# Shaping a minibinder against an acyl-ACP thioesterase

Picture a cysteine on a loop, between a serine and a methionine, in a site ringed with arginines and lysines. It belongs to our target, an acyl-[acyl-carrier-protein] thioesterase from Lachnospiraceae.

Here is the target: MKYSFSGRIRYSEIDEYGRLTLYSLINYFQDCSNFHAEDVNVGLKWMEEHRLAWILAAWQIHIDAYPAMGAPVETSTWAYGFRSCMGYRNYSMETPGGGMVARANSEWVLMDMDKGGPARVPEELADAYGLEPGLKLKDDFGSRKIRLPEGGKELPSFQIQEYQLDTNHHVNNGQYVRMALSCLPRSFRTRRLRAEYKMQAHLGDWMFPKLSECDGGYLVTLNDKNSNPYFIGELRE

And here is our starting binder, a helical protein of 73 residues: MDYKKQKNFSINQILFVFEGKEILEEGGGNPKVEKILEELEEAVLEGDKDKFNKIYEEYKDELEKLQDEIDER

Every structure and binding effect we discuss is computed, not measured, and may be mistaken. All swaps are in the binder, and each variant is built on and compared with the best design so far, the incumbent.

## K7Q/E46K

The binder's Lys7 grazes target Lys115 and Gly116, while Glu46 has no lasting contact. Predicted affinity holds level, so we keep the starting design. The variant's position on the target is too uncertain to read contacts from.

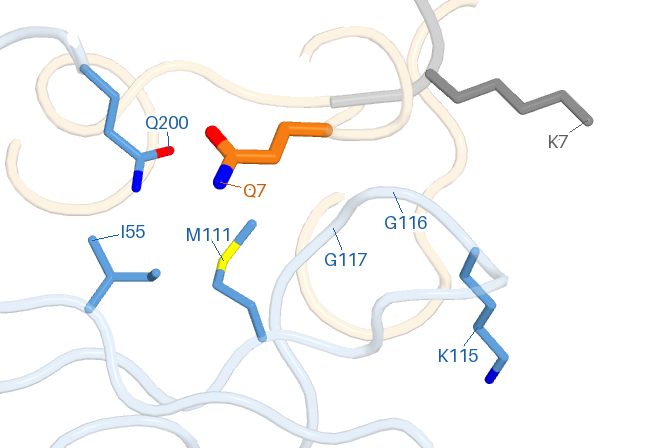
K7Q, overlaid on the earlier pose near Lys115 and Gly116, with the old side chain gray, the new one orange and target residues blue. The close-ups each come from a single predicted structure, whose polar contacts are dashed; some don't hold up in repeat predictions, and the text doesn't count them.

## N12S

In the binder's second helix, Asn12 hydrogen-bonds to target Lys198. With serine, predicted affinity is about unchanged, and the incumbent stays. Ser12 only brushes the lysine, but the binder shifts and its Ile11 finds target Tyr197 and Lys198, perhaps offsetting the contacts lost.

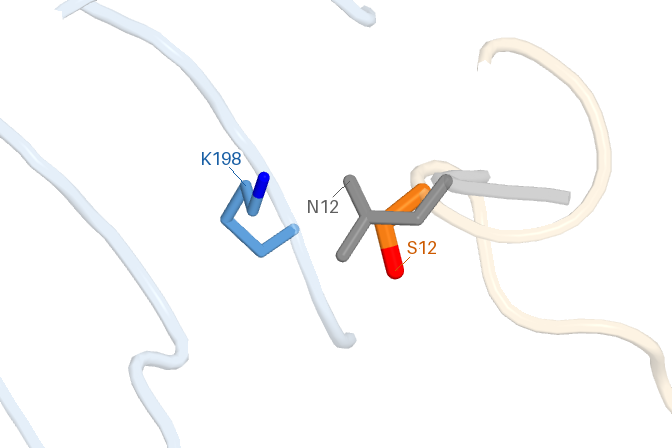
N12S beside target Lys198.

## G47V

Gly47, in a binder loop, makes no steady contact. Give it a side chain and predicted affinity rises, so we keep the swap. Val47 rests against target Lys115 and Gly117, probably covering surface that glycine cannot reach.

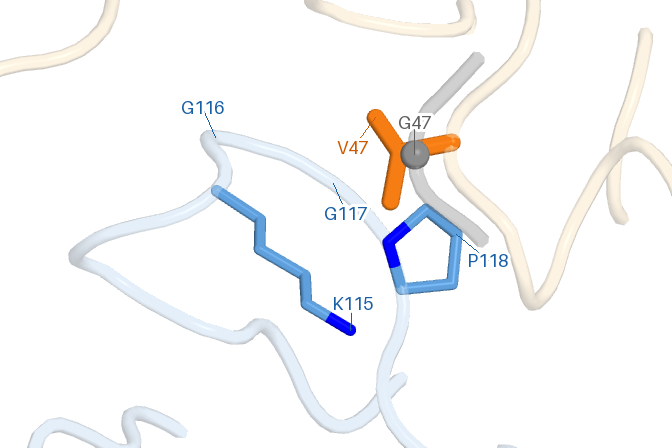
G47V beside the target stretch from Lys115 to Pro118.

## E22Q/F52Y

Neither Glu22, in the binder's second helix, nor Phe52, in its fourth, steadily touches the target. Predicted affinity rises, and both swaps carry forward. The new residues make no steady contact either, so the contacts leave this gain unexplained.

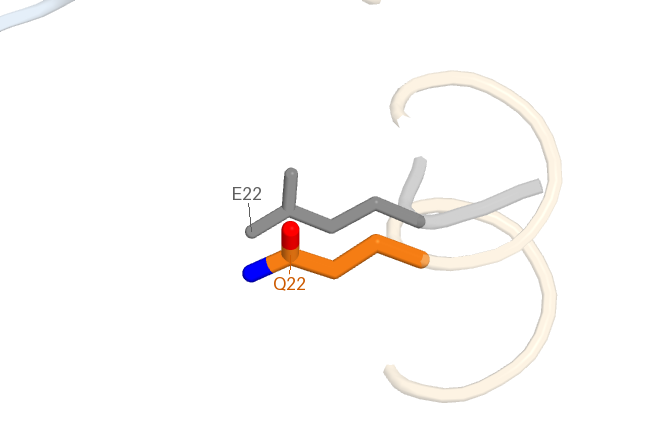
E22Q, with no target residue near enough to draw.

## E41H

From the binder's third helix, Glu41 hydrogen-bonds to target Ser84. Histidine makes predicted affinity fall sharply, and we discard it. No reliable pose emerges, but an acid plausibly suits this spot, with target Arg120 nearby.

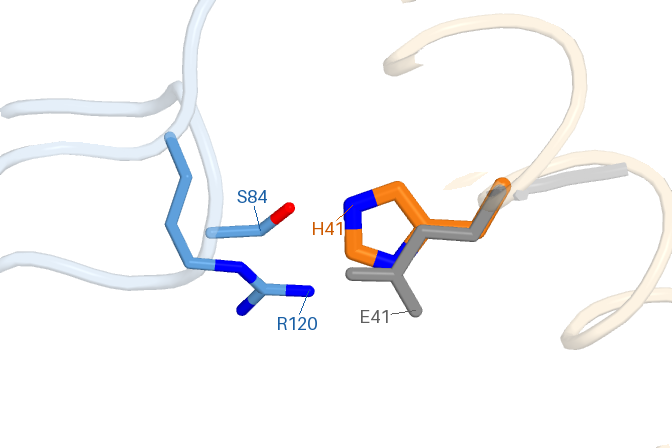
E41H, overlaid on the earlier pose by target Ser84 and Arg120.

## E19F/E72P

The binder's Glu19 forms a salt bridge with target Arg144, despite lying near acidic Glu107. Binder Glu72 skims target Arg147. We see a steep fall in predicted affinity and keep the incumbent. The variant cannot be placed with confidence; losing the bridge could be responsible, as could proline disturbing the last helix.

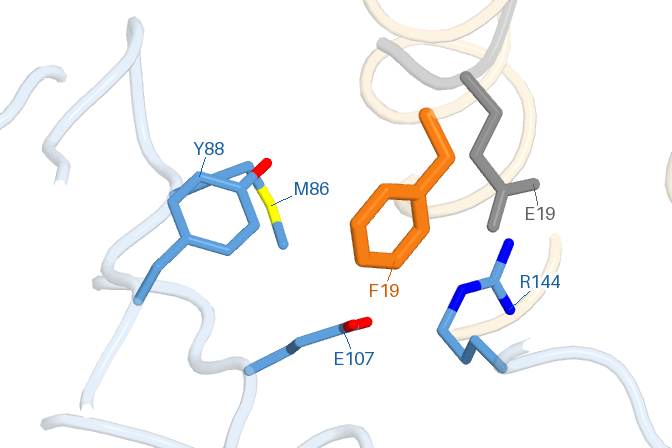
E19F among target Met86, Tyr88, Glu107 and Arg144.

## L15I/F18M/E41L

Binder Leu15 lies against target Ala57, Met86 and Arg144, Phe18 covers target Arg83 through Met86, and Glu41 bonds to Ser84. Predicted affinity falls, so none is kept. Ile15 misses Ala57, Met18 misses Cys85, and Leu41 touches Ser84 without a hydrogen bond. Any of these losses might outweigh binder Lys4's new contact with target His202.

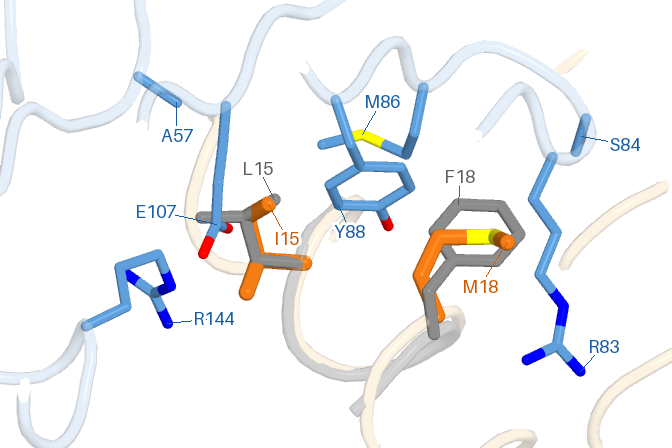
F18M and L15I near target Ala57, Arg83, Met86 and Arg144.

## N8H/F18V/K35S

In the binder's first helix, Asn8 hydrogen-bonds to the backbone of target Gly116. Phe18 spans target Arg83 through Met86, and Lys35 has no steady partner. Here predicted affinity falls a long way, and the incumbent stands. The binder shifts, His8 touches Gly116 without the bond, and Val18 reaches only Met86. We cannot pin the cost on one swap.

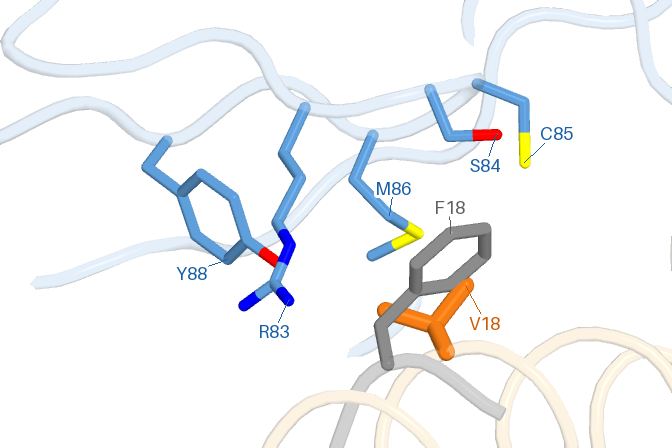
F18V facing target Arg83, Ser84, Cys85 and Met86.

## I11E/E25G

Binder Ile11 contacts target Ala57, while Glu25 pairs with target Arg83. The result is a large fall in predicted affinity, and we drop both. Without a trustworthy pose, we can only suspect the charge placed on a nonpolar contact, the missing salt bridge, or glycine loosening the helix.

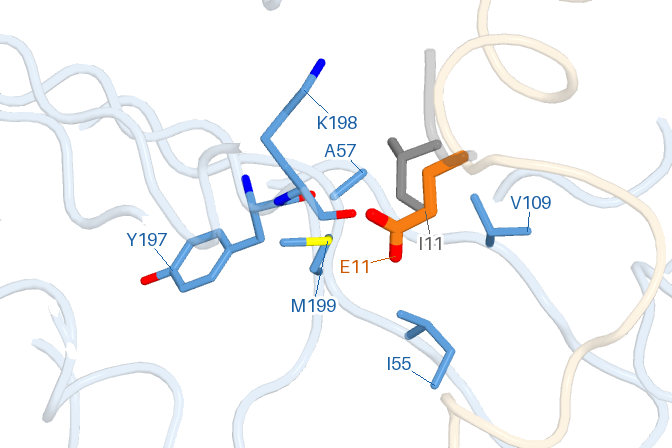
I11E near target Ile55, Ala57, Val109 and Tyr197.

## N12D/F18V/L45F

Binder Asn12 bonds to target Lys198, Phe18 covers target Arg83 through Met86, and Leu45, in the third helix, leans on target Arg120. Predicted affinity rises sharply, and this becomes our incumbent.

Asp12 forms a salt bridge with Lys198, although target Glu196 is close. Val18 retains Arg83 and Met86. Phe45 spreads over target Cys85, Pro118, Ala119 and Arg120, with a backbone hydrogen bond to Lys115. Charge pairing and a broad ring both plausibly help, though neither is tested alone. Notice that F18V has now appeared in both a loss and a gain, so its company matters.

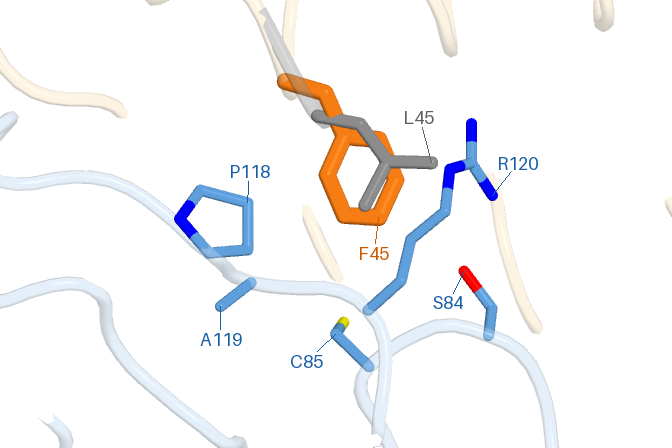
L45F among target Ser84, Cys85, Pro118, Ala119 and Arg120.

## V18A/E25Q/F45V

The binder's Val18 touches target Arg83 and Met86, Glu25 pairs with Arg83, and Phe45 covers the patch around Cys85 and Pro118. Predicted affinity falls heavily; the incumbent remains. The pose is uncertain, but shrinking nonpolar side chains while neutralizing an acid probably removes too much support.

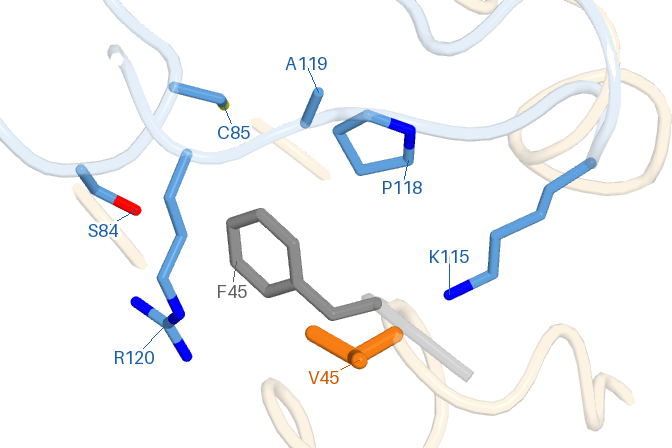
F45V, overlaid on the earlier pose near target Cys85, Pro118 and Arg120.

## F45N/R73T

Again we start from binder Phe45 on its patch, with terminal Arg73 just reaching target Ser143. This pair is rejected, as predicted affinity falls far. Neither replacement holds a contact, the binder moves, and its Glu41 loses target Ser84 and Arg120. Small, polar asparagine seems a poor substitute for the ring, though R73T may contribute.

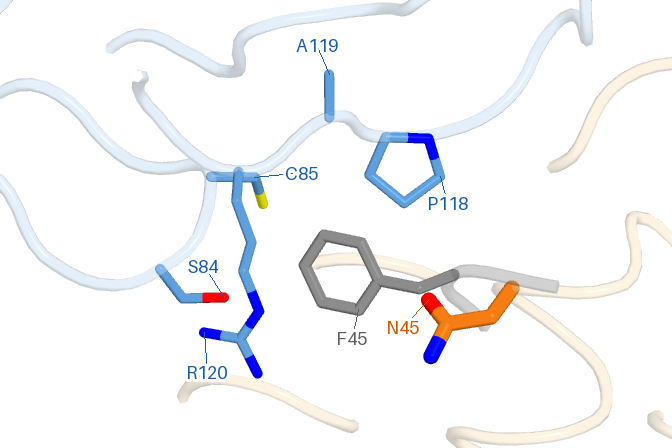
F45N by target Cys85, Pro118, Ala119 and Arg120.

## D12F/Q22E/Q67L

Binder Asp12 pairs with target Lys198, Gln22 now rests on target Arg83, and Gln67 grazes target Lys145. Predicted affinity falls steeply, leaving the incumbent in place. Glu22 gains a salt bridge to Arg83, but Phe12 merely touches Lys198, Leu67 has no partner, and the shifted binder loses Glu41's bond to Ser84. Since serine at 12 is tolerated, the ring's bulk may matter alongside the lost charge.

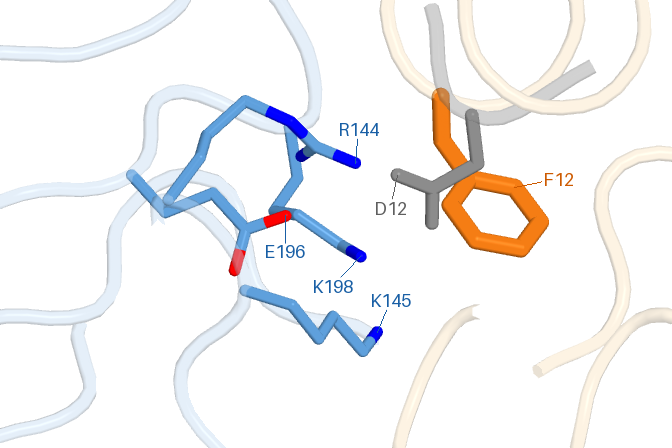
D12F near target Arg144, Lys145, Glu196 and Lys198.

## V44M/I70L

The binder's Val44 sits against target Pro118, while Ile70 has no steady contact. Up goes predicted affinity, and we adopt both. Met44 keeps Pro118, and Leu70 remains uninvolved. Elsewhere, binder Phe45 adds target Ser84, Val47 regains Gly117, and Arg73 makes a backbone hydrogen bond to Ser143, suggesting a snugger overall fit.

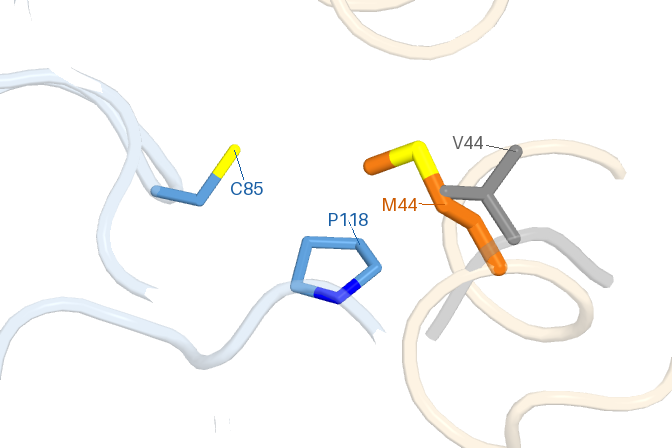
V44M beside target Cys85 and Pro118.

## E19R/Q22P

Binder Glu19 bridges to target Arg144, and Gln22 touches target Arg83. With these swaps predicted affinity falls, and the incumbent holds. Arg19 now faces a like charge in Arg144. Pro22 still touches Arg83, but binder Val18 and Glu25 lose it. Repulsion and a distorted helix are both plausible causes.

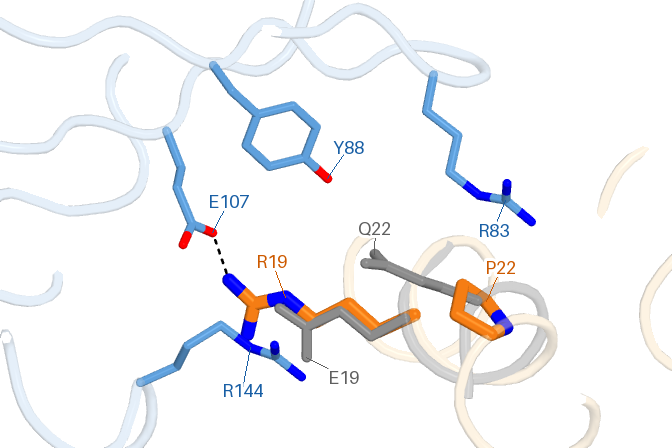
E19R and Q22P near target Arg83, Tyr88, Glu107 and Arg144.

## What this target wants

Our best design carries N12D/F18V/E22Q/V44M/L45F/G47V/F52Y/I70L. Its modelled interface is confident, and its predicted affinity is far above the start's.

Here is its sequence: MDYKKQKNFSIDQILFVVEGKQILEEGGGNPKVEKILEELEEAMFEVDKDKYNKIYEEYKDELEKLQDELDER

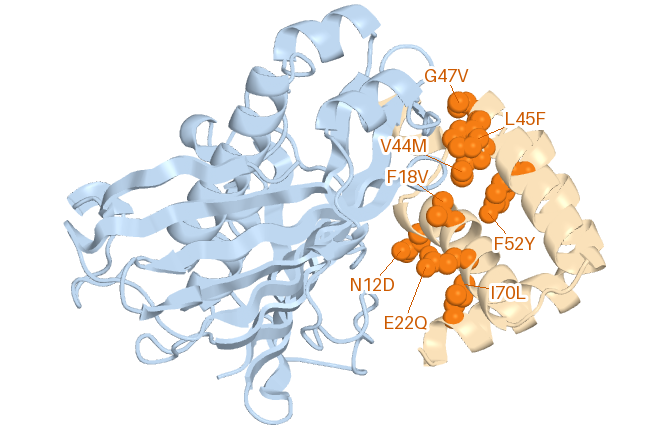
The final complex, target pale blue and binder pale orange, with side chains that differ from the start as orange spheres.

The predictions favor a nonpolar center. Binder Phe45 lays a broad ring across target Cys85 and Pro118 through Arg120, with Met44 and Ile14 also meeting Pro118. Leu15 and Val18 cover target Met86, and Val47 reaches Lys115 and Gly117.

Around that center, they favor acids facing the target's positive charges: binder Asp12 with Lys198, Glu19 with Arg144, Glu25 with Arg83, Asp71 with Lys145, and Glu41 with Arg120 as well as Ser84. Not every available bridge is needed, since the design keeps neutral Gln22 beside Arg83.

They argue against replacing the acids at binder positions 19, 25 and 41, putting a small side chain at 45 or a bulky one at 12, and introducing proline into helices. Hold most of this loosely, because only G47V, N12S and E41H are tested alone.